# Side-chain edits to a minibinder against a Chloroflexota SRPBCC protein

The target is an SRPBCC domain-containing protein from Chloroflexota, possibly represented here by a single domain.

Target sequence: MTANPETVVIKSILVHRELATAFRLWTEHIRSWWPAGHSLSGDPKTQVFLEGWVGGRFFERTSNGDELVWGHVTRWEPPYRLGHTWFLGSGQNLPSEVEVTFTPAGEGITRVEVSHRGPEHIGEVWWTIKARFHAGWEKVLGEFQHFN

Starting binder, 67 residues: GRRPPADDYRDLQEAAQLIARILSKLPDPEERERARRGFAALAEDPDISNEEIVEEHRAHLREVERR

The two are predicted to dock like this:
Amino acid sequence: MTANPETVVIKSILVHRELATAFRLWTEHIRSWWPAGHSLSGDPKTQVFLEGWVGGRFFERTSNGDELVWGHVTRWEPPYRLGHTWFLGSGQNLPSEVEVTFTPAGEGITRVEVSHRGPEHIGEVWWTIKARFHAGWEKVLGEFQHFN
Amino acid sequence: GRRPPADDYRDLQEAAQLIARILSKLPDPEERERARRGFAALAEDPDISNEEIVEEHRAHLREVERR
């Protein structure tokens, strides 16, 4: 089965920031706004890091110093977009893919959109858990909106 | 403490792995479709946590493996 809109989680918000500022706040300041407890470890004190280059890591560093990788940056096109993989579980046979885009939406306003797509060959698994990713990205985007 | 149902990526990742294992052990297409619909119904229920989903899927996998 080829790419299907039903296999993609798409969520967007508007923020009262200019384009380049919104991108910088999402990326360089991610540890300031990423939802507490929204992590692989569940450690409420975990720190979130996003390395700003293709091949960089998206990861957390727990309070005891463990680094848990969430994905790798696949696209880095400031101030317009970034892309990264998203890992699920031990063994992580096939990562999912996330793209975050920033587009103008009026004077001093930016639309921030997350697009999260599962790998096609595990599509039936993706179909069964997609609703949970919708809720997760709603929380992430809500915290970012609150931050702004 | 109970975690919010939609936020526990660790449990969501485990649930996905369990689903894949269950489906891999169900050769009958009709049974696979019933299981698939059941998995989706649990994920769509906002009152069921990812941890509860994992427990349900572990029990399901044990049942399938017993055959």

The target's site comprises a helical stretch from Glu124 to Lys139 and loops around His38 and Gly89. The binder meets it with three helices and adjoining loops. All structures and binding changes are computational predictions, unconfirmed by measurement.

Each variant is compared with the parent, the best design so far. Residues belong to the binder unless marked as the target's.

## 1. Glu14 to Arg

With Glu14 to Arg in place, the binder is predicted to bind about as well as the parent. Neither side chain at this helix 1 position holds a lasting target contact, which probably explains why charge reversal is tolerated. Gln13 gains a hydrogen bond to the backbone of target Gly91, but the parent stays.

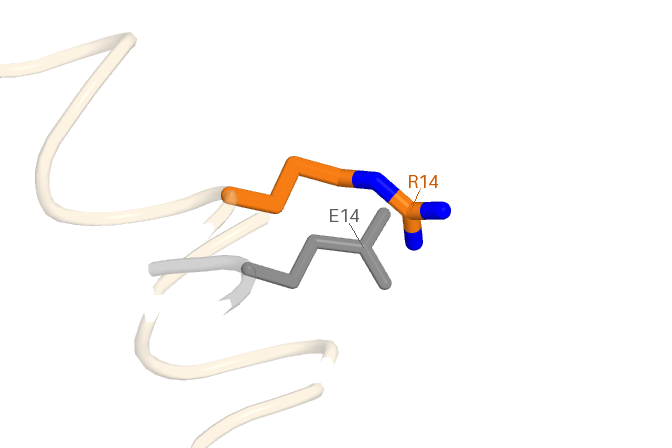
Glu14 to Arg, with no target residue near enough to draw; close-ups show old side chains gray, new ones orange and target residues blue. Only one of the repeated predictions is pictured each time, with dashes for its possible hydrogen bonds; the text follows the consensus of the predictions, so the two can differ.

## 2. Leu23 to Val, Asp45 to Val, Ile53 to Ser

Predicted binding under these edits is severely impaired. In the parent, Leu23 (helix 1) rests against target Glu124, the loop backbone at Asp45 hydrogen-bonds to target Arg132, and Ile53 (helix 3) grazes that arginine. The variant cannot be placed reliably, so the cause is unresolved and the edits are dropped.

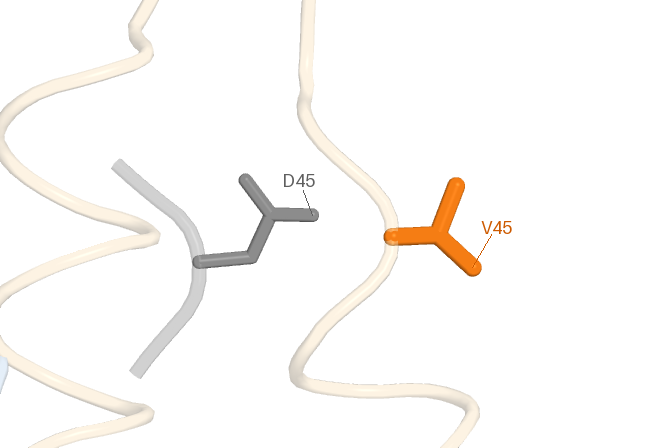
Asp45 to Val, overlaid on the parent's pose, with no target residue in drawing range.

## 3. Arg3 to Met, Phe39 to Met, Glu51 to Arg

The variant with these edits seems, by prediction, to bind far more strongly than the parent. In the N-terminal loop, Arg3 has no stable contact, whereas Met3 lies against target Ala135 and Glu138. A flexible, nonpolar chain may suit that helix surface.

Met39 (helix 2) retains the contact with target Thr128, which Ile19 now also meets, and position 51 (helix 3) remains unengaged. No edit can be credited individually, and all three carry forward.

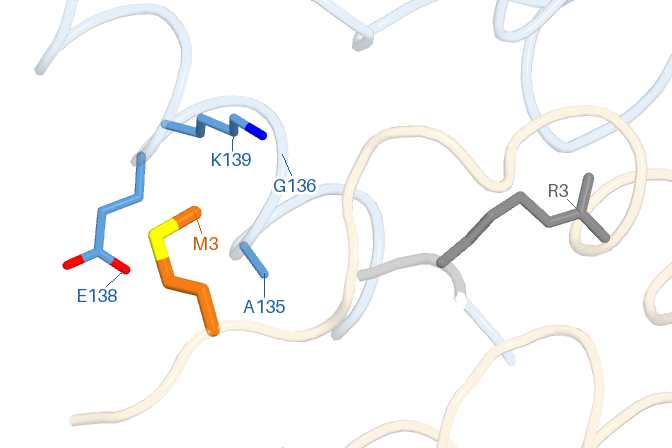
Arg3 to Met near target Ala135, Gly136, Glu138 and Lys139, with the old binder overlaid on the new pose.

## 4. Ala6 to Ser, Leu23 to Lys, Glu44 to Phe

With these edits in place, the binder is expected to bind much worse. The parent's loop residue Ala6 touches target Lys139 and hydrogen-bonds through its backbone to target His38. Leu23 meets target Glu124, and Glu44 (helix 2) meets target Ala131. No dependable pose emerges to show what replaces these contacts, and the parent stands.

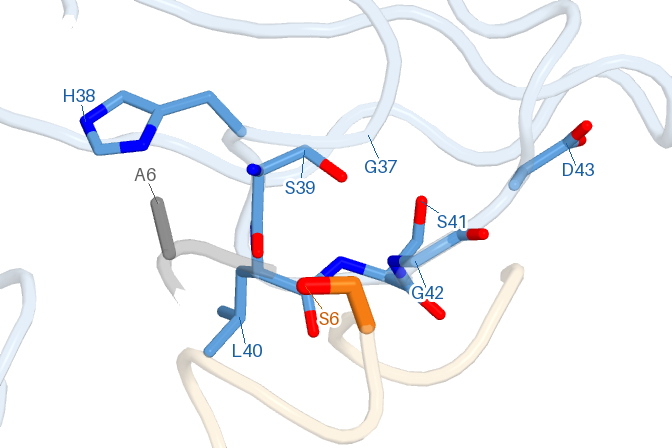
Ala6 to Ser, overlaid on the parent's pose, beside target Gly37 through Asp43.

## 5. Tyr9 to Met

Binding under Tyr9 to Met is predicted to be impaired. Tyr9 (helix 1) hydrogen-bonds to target His38 and bridges target loop residues 38–40 and 88–89. Met9 forfeits the bond and the second loop, reaching target Trp70 and Trp86 instead.

The pose shifts, separating Leu12 from target Gly89 and breaking the salt bridge between Arg36 and target Glu124. Tyrosine may therefore help position the binder, and it is retained.

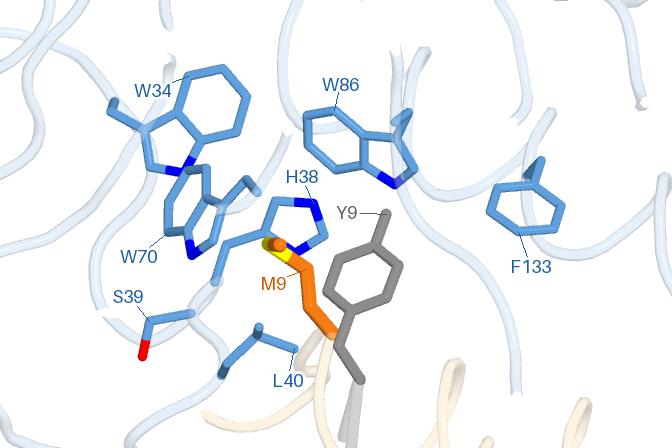
Tyr9 to Met among target His38, Ser39, Leu40, Trp70 and Trp86.

## 6. Arg36 to Ile

The Arg36 to Ile variant appears in the model to bind less strongly than the parent. Ile36 (helix 2) makes nonpolar contact with target Glu124, Trp127 and Thr128, but cannot form the arginine's salt bridge to that glutamate. Arg32 loses its bridge there too. In this parent the added packing apparently falls short of compensating, and the edit is not kept.

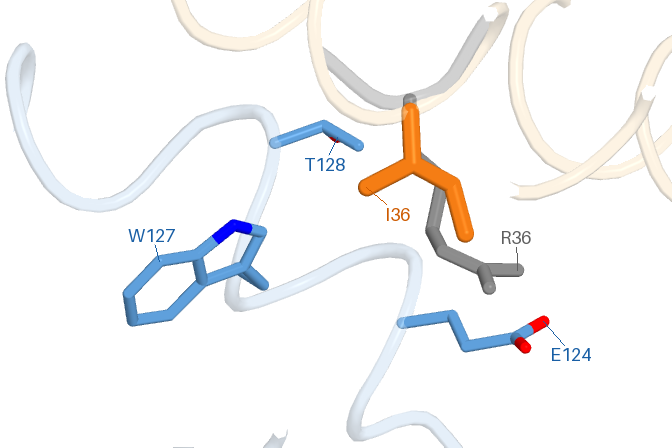
Arg36 to Ile beside target Glu124, Trp127 and Thr128.

## 7. Tyr9 to Leu, Asp45 to Trp

With both edits in place, the binder is predicted to bind about the same. Like methionine, Leu9 loses the bond to target His38 and reaches target Trp70 and Trp86. Trp45 only brushes target Arg132, without the former backbone hydrogen bond.

Asp8 gains a backbone hydrogen bond with target Gly37 and a salt bridge with target Lys139, perhaps offsetting these losses. Tyrosine is thus not indispensable, though the parent is unchanged.

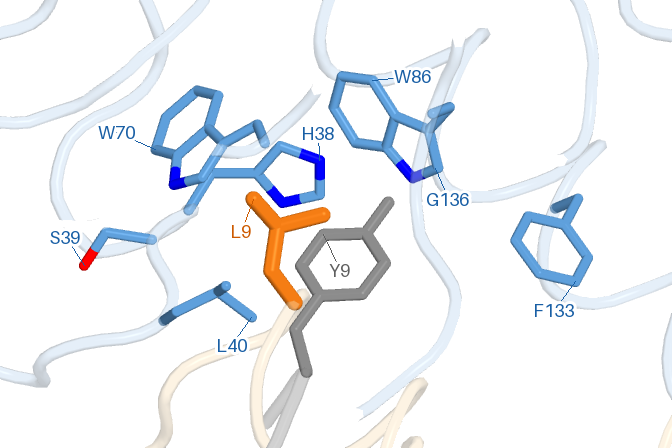
Tyr9 to Leu among target His38, Leu40, Trp70, Trp86 and Phe133.

## 8. Leu23 to Met, Arg36 to Ile, Leu42 to Val

Computed binding under these edits is impaired. Met23 preserves the contact with target Glu124, but Ile36 again gives up the salt bridge. Val42 (helix 2) loses the backbone hydrogen bond to target Arg132, possibly because a β-branched residue disturbs the helix end. Either loss could contribute, and none of the edits is kept.

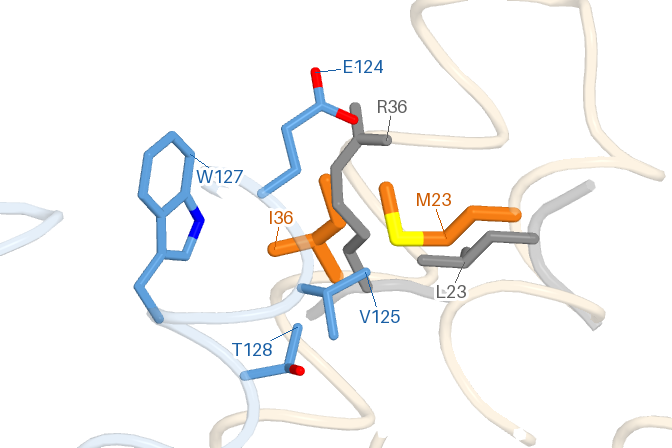
Arg36 to Ile and Leu23 to Met near target Glu124, Val125, Trp127 and Thr128.

## 9. Ala6 to Gln, Tyr9 to Phe, Ala20 to Val

This variant seems, by prediction, to bind far less strongly than the parent. Gln6 merely skims target Gly37, losing alanine's contacts with target His38 and Lys139. Phe9, lacking the hydroxyl, forms no hydrogen bond to target His38 and moves toward target Trp70 and Trp86.

Val20 (helix 1) fits more closely against target Val125, but Leu12 and Gln13 lose packing against target Gly89. Poorer engagement of both loops may explain the result, and the parent stays.

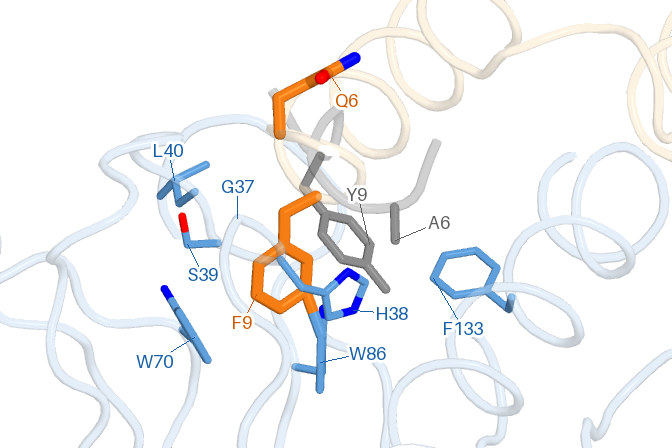
Tyr9 to Phe and Ala6 to Gln near target Gly37, His38, Trp70 and Trp86.

## 10. Pro4 to Leu

With Pro4 to Leu in place, the binder is expected to bind much worse. Pro4 sits against target Arg132 and Ala135, whereas Leu4 makes no persistent contact. Proline's ring restricts the backbone and may hold the N-terminal loop against the target helix, which hydrophobicity alone would not do. Pro4 is retained.

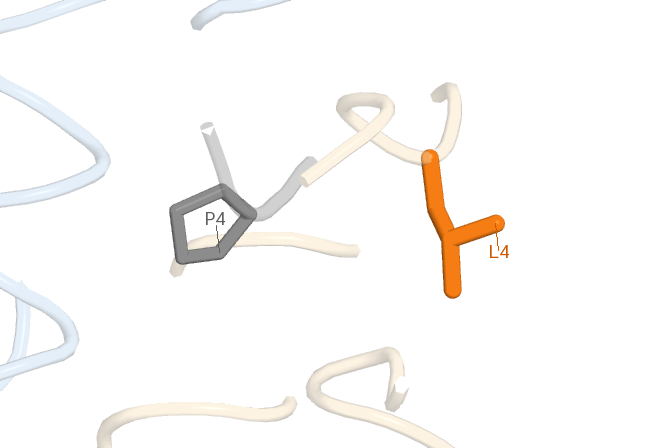
Pro4 to Leu, with the old binder overlaid on the new pose and no target residue close enough to draw.

## 11. Met3 to Phe, Pro4 to Gln

Binding under these edits is predicted to be impaired. Both loop positions disengage, leaving target Arg132, Ala135 and Glu138. Asp8 gains a salt bridge to target Lys139, but Arg36 loses its own to target Glu124. The result again fits a role for proline, although the edits cannot be separated. Both are dropped.

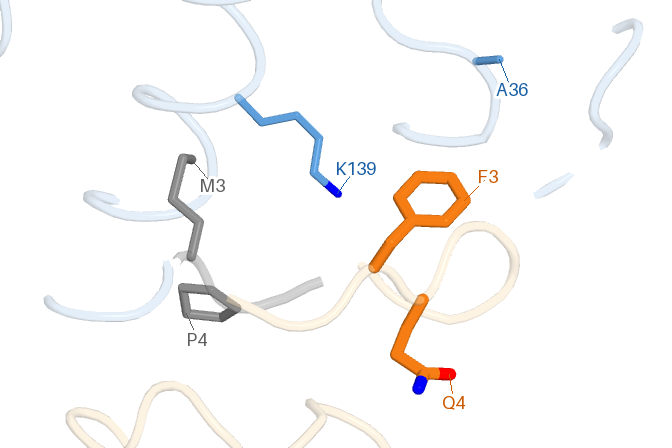
Met3 to Phe and Pro4 to Gln with target Ala36 and Lys139, the old binder overlaid on the new pose.

## 12. Leu23 to Lys, Ala40 to Gln

This variant appears in the model to bind less strongly than the parent. Lys23 adds a salt bridge to target Glu124, and Gln40 (helix 2) presses against target Thr128, which alanine only grazes. However, Arg32 and Arg36 both lose their bridges to the glutamate. The lysine may simply compete for an already paired charge. The parent stands.

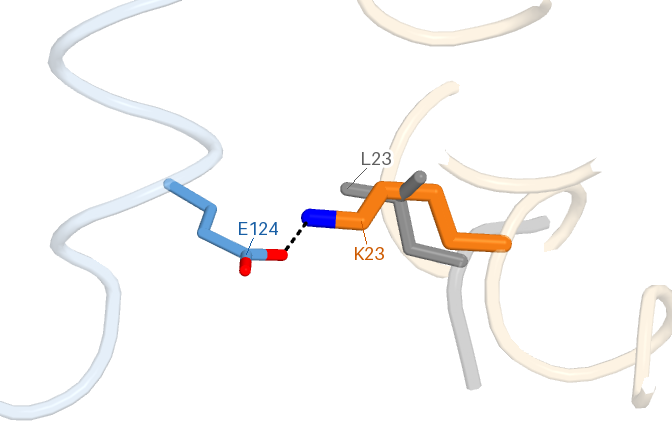
Leu23 to Lys beside target Glu124.

## 13. Ala40 to Ser

With Ala40 to Ser in place, the binder is predicted to bind worse. Both residues make only glancing contact with target Trp127 and Thr128, so the contacts do not explain the decline. Serine's lower helix propensity may contribute, and Ala40 is retained.

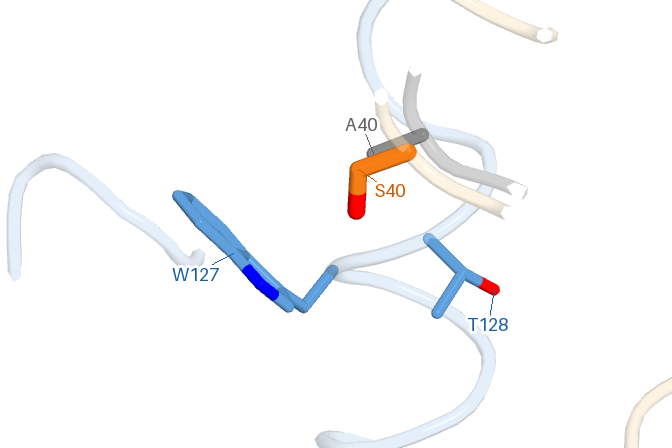
Ala40 to Ser near target Trp127 and Thr128.

## 14. Gln13 to Asp

Predicted binding under Gln13 to Asp is improved. Gln13 (helix 1) hydrogen-bonds to the backbone of target Gly89, and Asp13 bonds to the backbones of both target Gly89 and Ser90. A short carboxylate is well suited to accepting bonds from a loop's amide groups.

Ala16 also settles against target Ser90, while Gln17 hydrogen-bonds to that residue's backbone and to target Asn93. Asp13 carries forward.

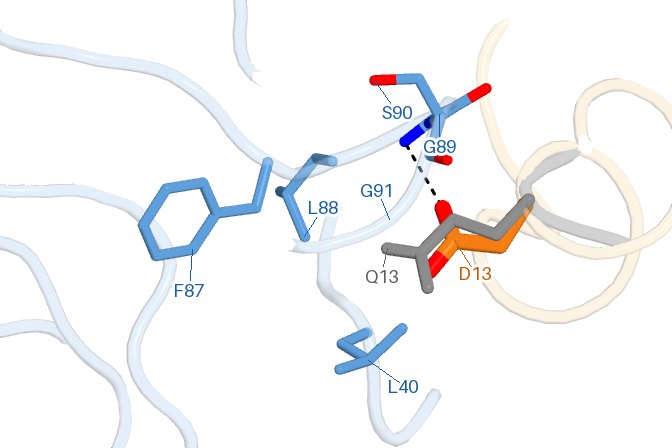
Gln13 to Asp beside target Phe87, Leu88, Gly89, Ser90 and Gly91.

## 15. Pro5 to Ser, Asp11 to Tyr, Ile19 to Thr

This variant seems, by prediction, to bind far less strongly than the parent. Loop residue Ser5 abandons proline's contact with target Arg132 and only brushes target residues 36–38 and Lys139. In helix 1, position 11 remains unengaged, and Thr19 keeps isoleucine's contacts with target Val125 and Thr128.

Tyr9 and Leu12 leave target Gly89, and Asp13 loses its bond to target Ser90. That loosening may underlie the result, but no single edit can be blamed. All are dropped.

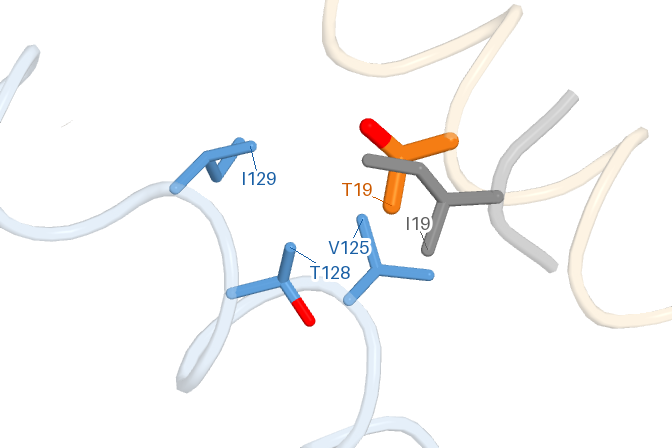
Ile19 to Thr beside target Val125, Thr128 and Ile129.

## 16. Ile19 to Ala, Arg36 to Ile

With both edits in place, the binder is predicted to bind better. Ala19 releases target Val125 but keeps target Thr128, and Ala16 gains contact with target Ile129. Ile36 trades its predecessor's salt bridge for packing across target Glu124, Trp127 and Thr128. Unlike in variant 6, Arg32 keeps its bridge to the glutamate.

The smaller Ala19 may let the helices settle, but Asp13 is also new since variant 6, so the reason for the reversal is uncertain. Both edits are kept.

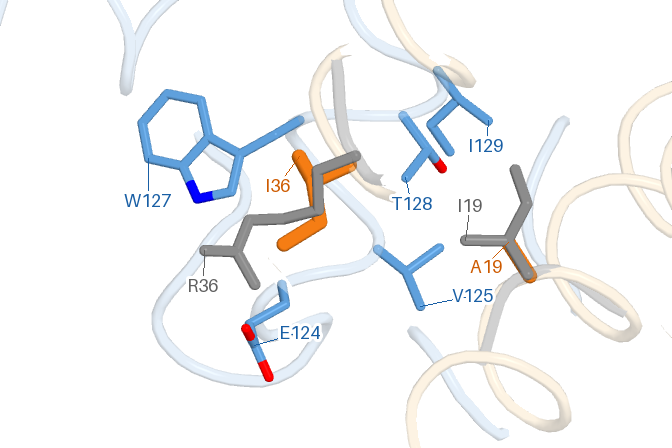
Arg36 to Ile and Ile19 to Ala near target Glu124, Val125, Trp127, Thr128 and Ile129.

## Final design and target preferences

Variant 16 is the best overall, with a confidently modelled interface and far better predicted binding than the start. It carries Met3, Asp13, Ala19, Ile36, Met39 and Arg51.

Final binder: GRMPPADDYRDLDEAAQLAARILSKLPDPEERERAIRGMAALAEDPDISNREIVEEHRAHLREVERR

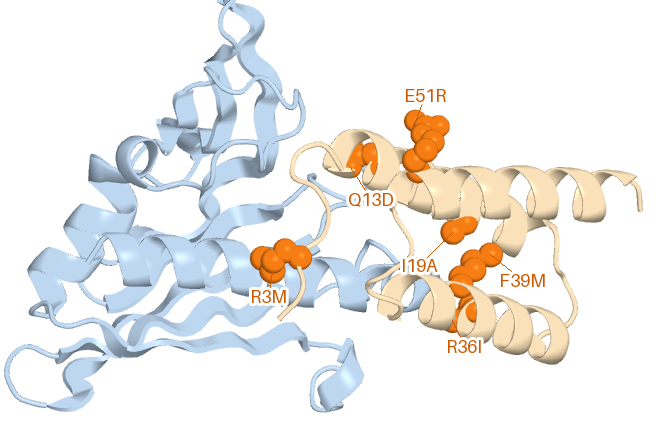
The final complex, with the target pale blue, the binder pale orange and side chains differing from the start as orange spheres.

At the target's loops, the predictions favor Asp13 and Gln17 as hydrogen-bonding partners for target Gly89, Ser90 and Asn93. They also favor Tyr9, which bonds to target His38 and spans both loops, although leucine is tolerated alongside Trp45.

Along the target helix, they favor a rigid Pro4 near target Ala135, with Met3 beside it as part of a joint edit. Leu12, Ala16, Ala19, Ile36 and Met39 supply nonpolar contact around target Thr128 and Ile129. Target Glu124 takes Leu23 and a salt bridge from Arg32. Target Arg132 is held by Asn50 and the backbone at positions 42, 43, 45 and 48, where shape probably matters most.

The predictions disfavor replacing Pro4, methionine at 9, serine at 40 and, less certainly, crowding target Glu124 with another positive charge. Ile36 is favored only in the design that also carries Asp13 and Ala19.